Designing a nanobody against ApaG

This site on ApaG, a protein from Hyphomicrobiales, poses a mixed chemical problem. It is built largely from strands that offer backbone hydrogen bonds and nonpolar side chains, with acidic and basic residues close by, so a binder has to cover greasy surface without leaving polar groups stranded. All structures and outcomes here are computed predictions, not measurements.

Target sequence: MDGLKYKAITGSVQVIVETEYEPDRSCEEEGEHFWAYHIEIHNLGQSDIQLRARYWRIVDGMGRVHEVRGRGVVGEEPLIEAGDWYSYSSGCPLSSDSGIMSGHFEMEADDGSLFEVVIPSFSLDLPDQIVTLN

Starting nanobody: EVQLLESGGGLVQPGGSLRLSCAASGFFSRFDIYYWVRQAPGKGPEWVSTIYWSNNNKYYADSVKGRFTISRDNSKNTLYLQMNSLRAEDTAVYYCAKREPGAFDSYKEYRGQGTLVTVSS

Predicted structure:
Amino acid sequence: MDGLKYKAITGSVQVIVETEYEPDRSCEEEGEHFWAYHIEIHNLGQSDIQLRARYWRIVDGMGRVHEVRGRGVVGEEPLIEAGDWYSYSSGCPLSSDSGIMSGHFEMEADDGSLFEVVIPSFSLDLPDQIVTLN
Amino acid sequence: EVQLLESGGGLVQPGGSLRLSCAASGFFSRFDIYYWVRQAPGKGPEWVSTIYWSNNNKYYADSVKGRFTISRDNSKNTLYLQMNSLRAEDTAVYYCAKREPGAFDSYKEYRGQGTLVTVSS
């Protein structure tokens, strides 16, 4: 069953994000928390686009800001043909139990021009337990 | 610790079939991606097929489309590659591999020891 999905559209490019906290890669005693995220990029337009770079801005539960820039994603600069889509997964380690990620992709149009595609802001939260501790 | 163990390789005649298995252990994320890579003697590695663990989406190299089928059995944590209509050029060591999320659009990758498939008359 699908979890919470975050979506944004820039022009004719849609970005969809899912997240999941991974307890097996986290350690609450050490203050180490890891969330996986899965991203789909749908080219709803009439021409091919190519992902060239990404930018991330992460704000943790303490208000600390971390920025990441780099070429491609997961070692690739995928060409996303018109009407097609591309997906990948990665993750975010934090030293707090919550945070927010936001950013953009830098895409290249078929004429060589560059444009930004918004990544929807999404939250990184622990799975909730409603029971209050005594 | 992630471990991947391939099996099912062997000698087969052209036109024959084999099913490879990959027993996976360790931690699992629904965002894990599993795939098969093959390496013929004296050649570089060649991607064969990919399956997304969570949604069962499957992808194939052009050289194997219509002949090979990737599948999985979540209850056994096992990945399969059904290979039909085998040709001499399919002769290779076949490796099962896993890609799991890394940090900030990176990944971690694991590969088994491989299983030899020989297609020969």
């Amino acid at each position: 069953m699908d979890g919470l999905k975050y979506k944004a559209i820039t022009g004719s490019v849609q970005v969809i994000v899912e997240t999941e906290y991974e307890p097996d890669r986290s350690c609450e005693e050490e203050g180490e928390h890891f969330w996986a995220y899965h991203i789909e990029i749908h080219n709803l337009g009439q021409s091919d686009i190519q992902l060239r770079a990404r930018y991330w801005r992460i704000v943790d539960g303490m208000g600390r800001v971390h920025e990441v820039r780099g070429r491609g994603v997961v070692g690739e600069e995928p060409l996303i043909e018109a009407g097609d889509w591309y997906s990948y997964s990665s993750g975010c380690p934090l030293s707090s139990d919550s945070g927010i990620m936001s950013g953009h992709f830098e895409m290249e149009a078929d004429d060589g021009s560059l444009f930004e595609v918004v990544i929807p802001s999404f939250s990184l939260d622990l799975p909730d337990q409603i029971v209050t501790l005594n | 610790e992630v471990q991947l163990l391939e099996s099912g390789g062997g000698l087969v005649q052209p036109g024959g079939s084999l099913r490879l298995s990959c027993a996976a252990s360790g931690f699992f994320s629904r965002f894990d991606i599993y795939y098969w890579v093959r390496q013929a003697p004296g050649k570089g590695p060649e991607w064969v097929s990919t399956i997304y663990w969570s949604n069962n989406n499957k992808y194939y190299a052009d050289s194997v489309k219509g002949r090979f089928t990737i599948s999985r059995d979540n209850s056994k944590n096992t990945l399969y590659l059904q290979m039909n209509s085998l040709r001499a050029e399919d002769t290779a060591v076949y490796y099962c591999a896993k890609r799991e999320p890394g940090a900030f659009d990176s990944y971690k990758e694991y590969r088994g020891q491989g299983t030899l498939v020989t297609v020969s008359s």

Numbering is sequential along each chain, not an antibody scheme. At the start, the binder's CDR3 touches the target through G102, A103, F104, D105 and Y107, while CDR1 contributes R30 and F31. All substitutions are in the binder, and each candidate is compared with the parent sequence, the best design up to that point.

1. R30->G in CDR1 with Y59->D in CDR2 leaves predicted binding about the same, so the parent sequence stays. The salt bridge from R30 to target E20 gives way to a backbone hydrogen bond, and position 59 loses a glancing contact with target W85. The salt bridge therefore seems dispensable in this setting.

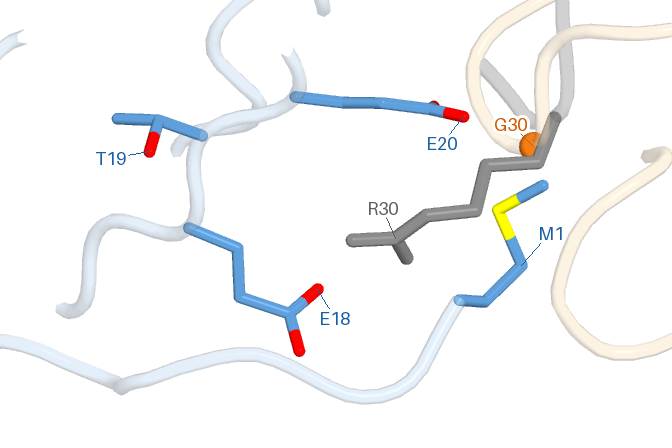
R30->G is shown near target E18, T19 and E20, with the old side chain in gray, the new residue in orange and the target in blue. Dashes in these pictures mark polar contacts in a single prediction; the discussion ignores those that don't recur across predictions.

2. Pairing Y59->F with P101->S in CDR3 is predicted to impair binding. F59 has no lasting contact. P101 only brushes target R25, S89 and S90, whereas serine hydrogen-bonds to the target S89 backbone. Proline may be worth more as a restraint on the loop than that new bond is, though the two substitutions are not separated.

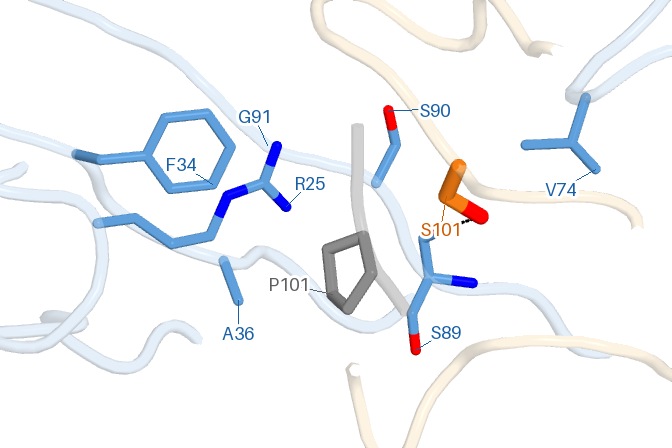
P101->S is shown with target R25, F34, S89 and S90.

3. With P101->D and Y107->V, both in CDR3, predicted binding is severely impaired. The nanobody cannot be placed reliably, so there are no new contacts to compare with the light touch of P101 or the packing of Y107 against target V74.

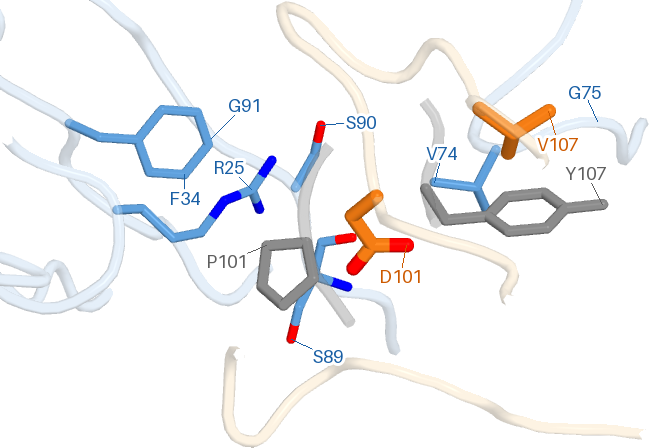
P101->D and Y107->V appear beside target R25, F34, V74 and S90.

4. F27->M in CDR1, together with Y107->V, makes no appreciable difference to predicted binding and is not adopted. Neither residue at 27 holds a contact, valine rests on target V74 as tyrosine does, and binder E100 gains a salt bridge to target R25. Since valine is tolerated here, P101->D is the likelier cause of the loss in candidate 3.

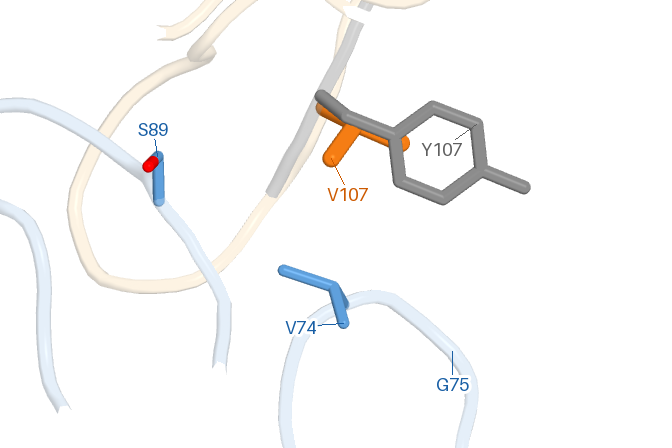
Y107->V is drawn with target V74, G75 and S89.

5. The adjacent CDR3 substitutions G102->Y and A103->P are predicted to impair binding greatly. In the parent sequence, the G102 backbone hydrogen-bonds to target S90 and G91, and A103 lies against target P93. The candidate has no dependable placement. Removing a flexible glycine and adding a proline plausibly strains this stretch of backbone.

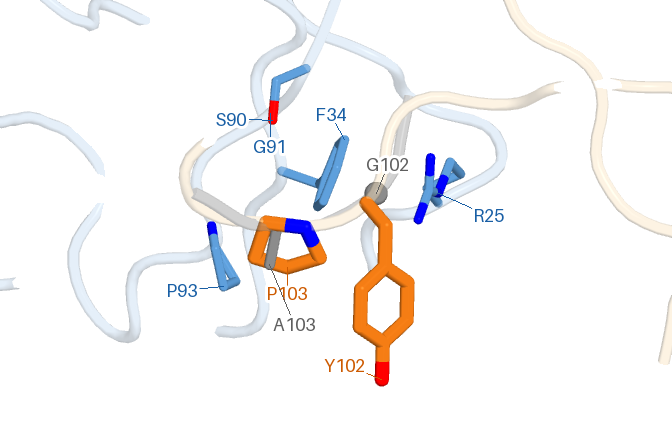
G102->Y and A103->P are shown near target S90, G91 and P93.

6. Combining S29->E in CDR1 with P101->L impairs predicted binding. Leucine makes fuller contact than proline, lying against target F34, A36, S89 and S90 with a backbone hydrogen bond to target R25. Position 29, previously out of contact, now puts a negative charge near target E22 and D24. That repulsion, the loss of proline, or both could outweigh the packing.

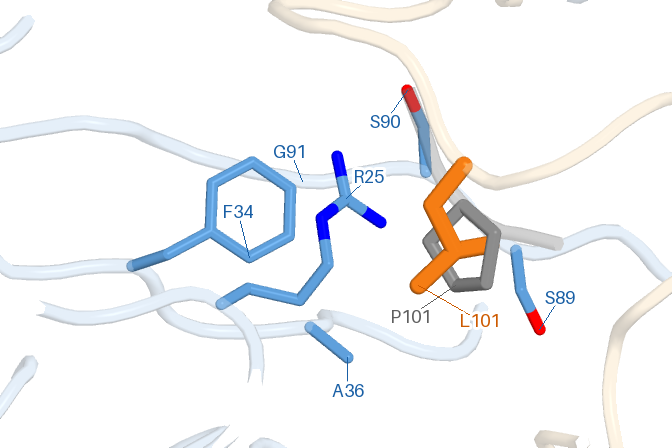
P101->L is shown among target R25, F34, A36 and S89.

7. A candidate carrying F31->M, P101->Y and Y107->V is predicted to have impaired binding. F31 covers target A36, H38 and S89, while methionine shifts to target Y88 and S89. Y101 hydrogen-bonds to target E22 and meets target F34, S89 and S90, and V107 stays on target V74. The cost probably lies at 31 or 101, despite the added contacts at the latter.

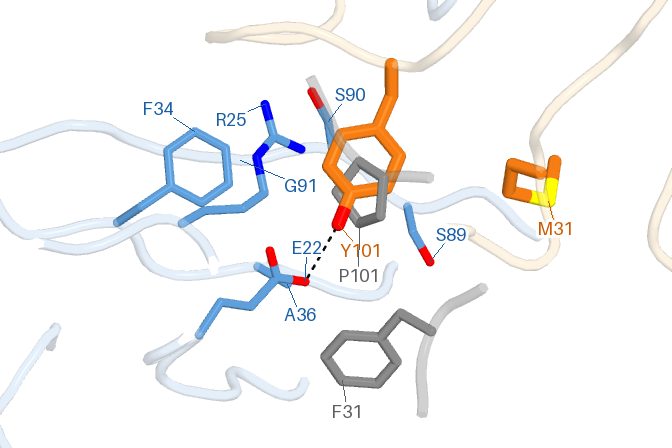
F31->M and P101->Y appear with target E22, F34, A36 and S89.

8. S54->I and N57->Q, both in CDR2, are predicted to improve binding, and this candidate becomes the parent sequence. Isoleucine reaches target H38 where serine has no stable partner. Glutamine, one methylene longer than asparagine, turns a faint contact with target W85 into packing. Covering these two rings likely helps, though the credit cannot be divided.

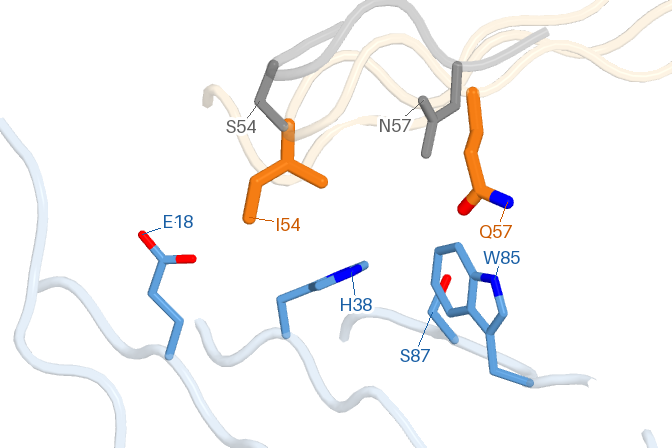
S54->I and N57->Q are drawn beside target H38, W85 and S87.

9. Together, F31->Y, I54->L and D105->Y sharply impair predicted binding, and no trustworthy arrangement emerges. In the parent sequence, F31 and I54 both touch target H38, while D105 hydrogen-bonds to target Y37, W56 and Y88 and forms a salt bridge with target R54. A bulky, neutral tyrosine seems a poor substitute for that carboxylate, but any of the three changes could contribute.

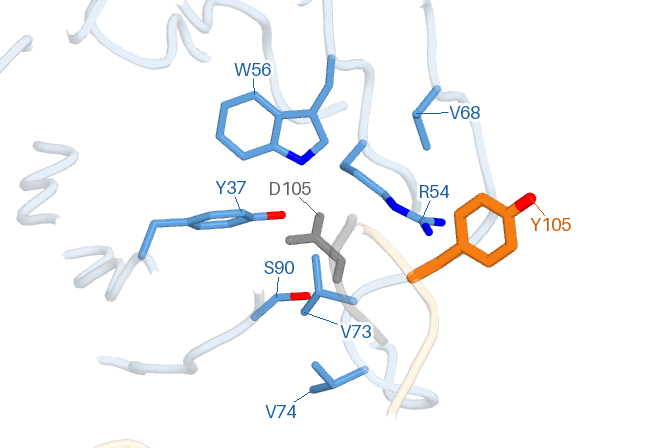
D105->Y is shown among target Y37, R54, W56 and V73.

10. R30->H with D105->S is predicted to impair binding heavily. Histidine trades salt bridges to target E18 and E20 for a hydrogen bond to the latter and contact with target M1, and binder F27 gains packing on target R25. Serine keeps much of the aspartate's network but loses the salt bridge to target R54, the side-chain bond to target Y37 and the packing on target W56. Since position 30 tolerates glycine in candidate 1, the missing carboxylate is the stronger suspect.

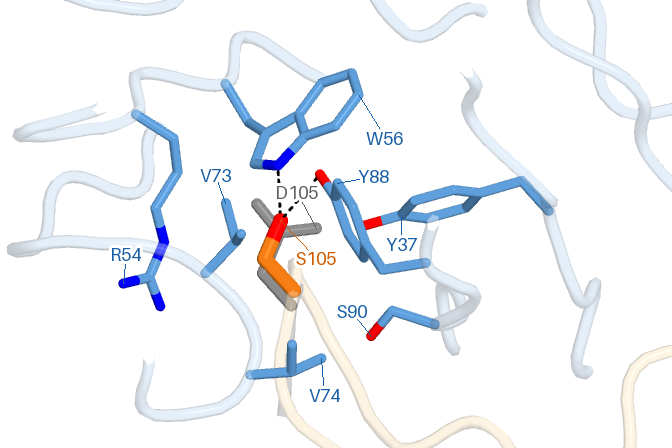
D105->S appears with target Y37, R54, W56 and Y88.

11. For F31->K, A103->S and S106->M, the prediction is greatly impaired binding, with no reliable placement. In the parent sequence, F31 spreads over target E18 to E20, A36 to H38 and S89, A103 touches target P93, and the S106 backbone bonds to target S90. Burying a charge in place of the ring could be costly, although lysine is not tested alone.

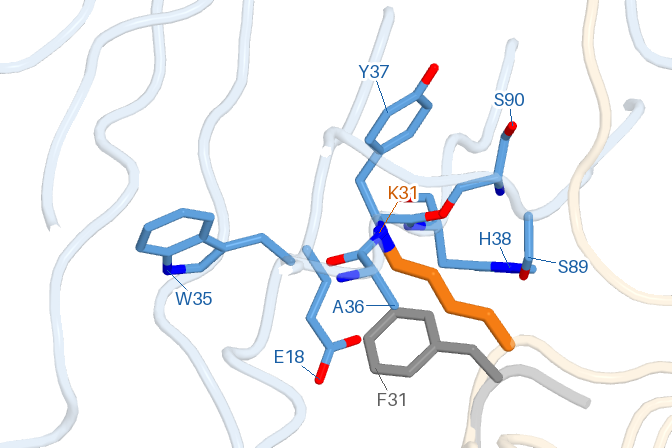
F31->K, laid onto the earlier design's pose, is shown near target A36, Y37, H38 and S89.

12. F31->L plus Y107->T is predicted to impair binding severely. The complex is too uncertain for new contacts to be read. Leucine is nonpolar but lacks the flat face of phenylalanine, and threonine puts a short polar side chain where tyrosine meets target V74. Either might be responsible.

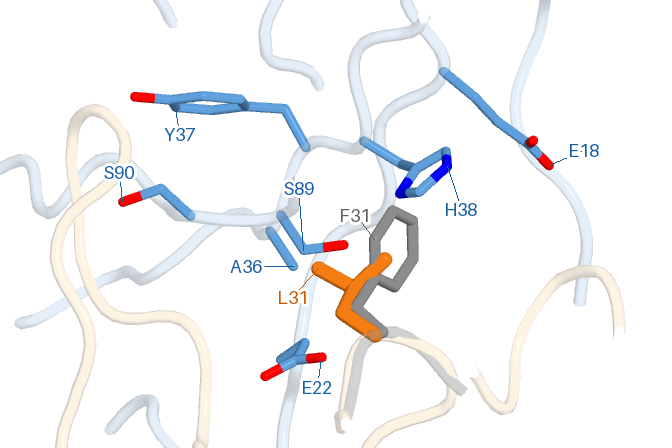
F31->L, superposed on the earlier design's pose, appears beside target A36, Y37, H38 and S89.

13. F28->I in CDR1 and W53->L in CDR2 improve predicted binding, and both pass into the parent sequence. Neither position holds a target contact before or after. Elsewhere, binder F27 settles against target E22 and R25, and binder D32 gains a salt bridge to that arginine, while binder P101 loses its backbone bond to it. The effect appears indirect, perhaps because smaller side chains let the loops sit differently.

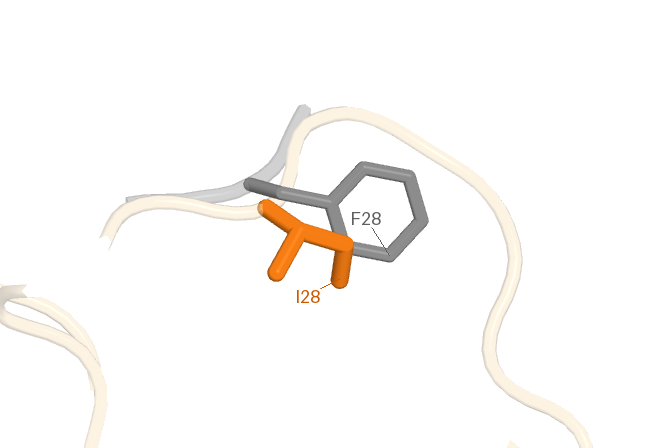
F28->I is shown with no target residue near enough to draw.

14. I33->D in CDR1, Y52->Q in CDR2 and S106->T in CDR3 are predicted to improve binding, and all are carried forward. Q52 exchanges the tyrosine's packing on target H38 for a hydrogen bond to target S87. T106 keeps the backbone bond to target S90, position 33 stays out of contact, and binder F27 leaves target E22. The amide's new bond is a plausible source of the gain, but it is not isolated.

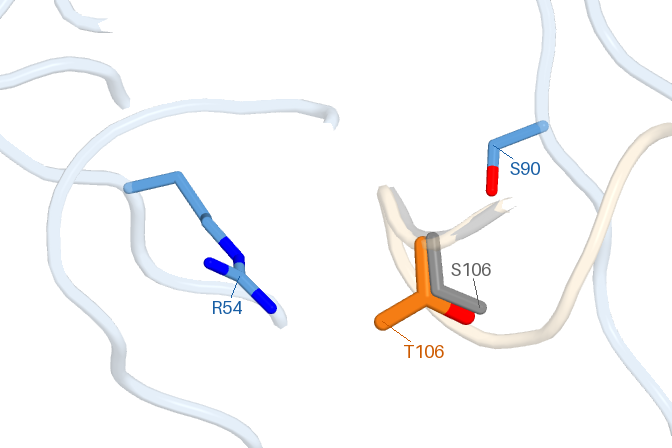
S106->T is drawn with target R54 and S90.

15. Introducing A103->T and D105->I strongly impairs predicted binding. Threonine still meets target P93, but isoleucine merely grazes target R54, and the aspartate's whole polar network is gone. Binder G102 and T106 also lose their backbone bonds to target S90. Binder F104 gains one there and binder F31 reaches target E18, apparently without making up the loss.

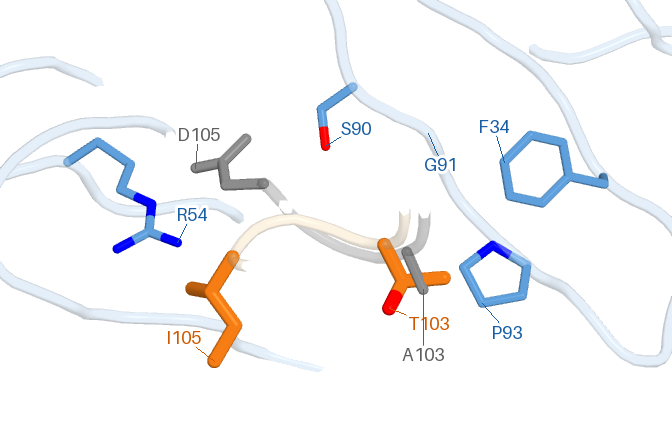
A103->T and D105->I are shown near target R54, S90 and P93, with the old binder laid onto the new pose.

16. P101->R with Y107->F is predicted to impair binding by a wide margin. P101 rests on target F34 and S90. Arginine leaves the former, adds packing on target A36 and S89 and forms a salt bridge with target E22, but it also brings positive charge near target R25. Binder D32 loses its salt bridge to that residue, although binder K98 is relieved of a like-charge approach to it. F107 stays on target V74, so position 101 is the likelier cause.

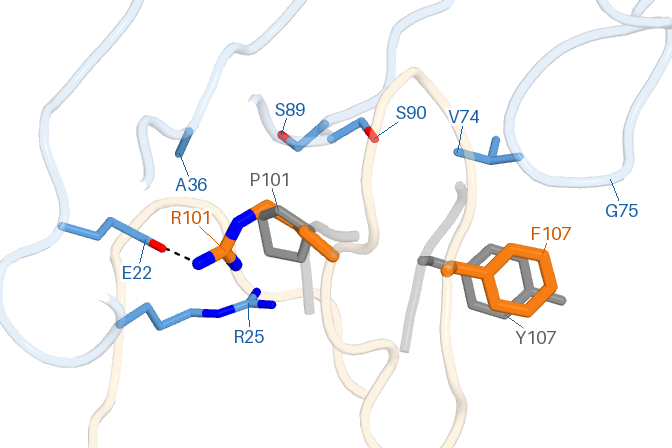
P101->R and Y107->F appear with target E22, R25, V74 and S89.

17. G102->Y and A103->P, now made in the current parent sequence, greatly impair predicted binding. This time the backbone bonds to target S90 and G91 and the packing on target P93 all persist, so the contacts do not explain the result. Backbone strain would fit both this case and candidate 5, but remains an inference.

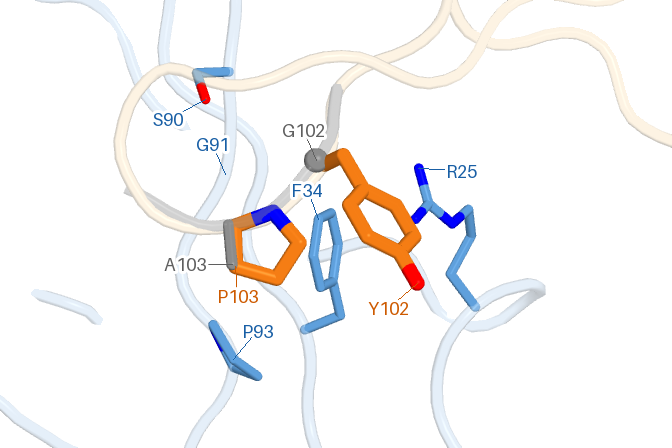
G102->Y and A103->P are drawn beside target F34, S90, G91 and P93.

The best design is candidate 14, which carries F28->I, I33->D, Y52->Q, W53->L, S54->I, N57->Q and S106->T. It is predicted to bind far better than the starting nanobody, and its interface is modelled with confidence.

Final sequence: EVQLLESGGGLVQPGGSLRLSCAASGFISRFDDYYWVRQAPGKGPEWVSTIQLINNQKYYADSVKGRFTISRDNSKNTLYLQMNSLRAEDTAVYYCAKREPGAFDTYKEYRGQGTLVTVSS

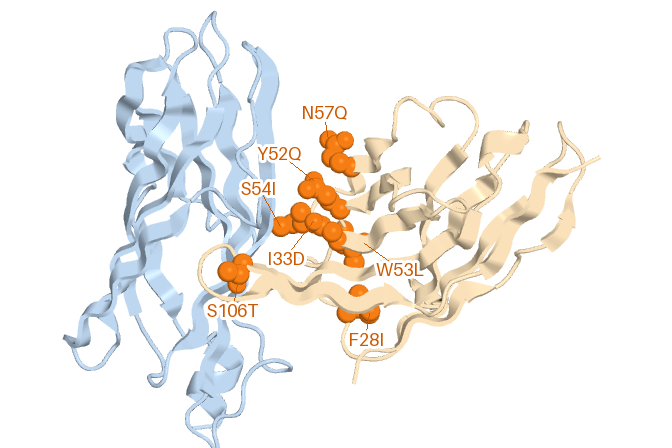
The whole final complex shows the target in pale blue and the binder in pale orange, with side chains that differ from the start as orange spheres.

For this target, the predictions favor a CDR3 that pairs its backbone with target G91 and presents two complementary side chains. One is aspartate at 105, whose carboxylate meets target Y37, R54, W56 and Y88. The other is F104, never varied here, which lies against target I58, H66, V68, C92, P93 and M101. Proline at 101 and small residues at 102 and 103 are preferred, while 107 can cover target V74 with tyrosine or valine.

Around that core, the predictions favor phenylalanine at binder position 31, the binder acids D32 and E100 near target R25, and a CDR2 whose Q52, I54 and Q57 reach target S87, H38 and W85, respectively. Aliphatic residues at binder positions 28 and 53 seem to help indirectly. Substitutions always come in groups here, so individual preferences are inferred, but the predictions argue against replacing binder F31, P101 or D105, crowding 102 and 103, or placing like charges beside target E22, D24 or R25, even when the new side chain adds contacts.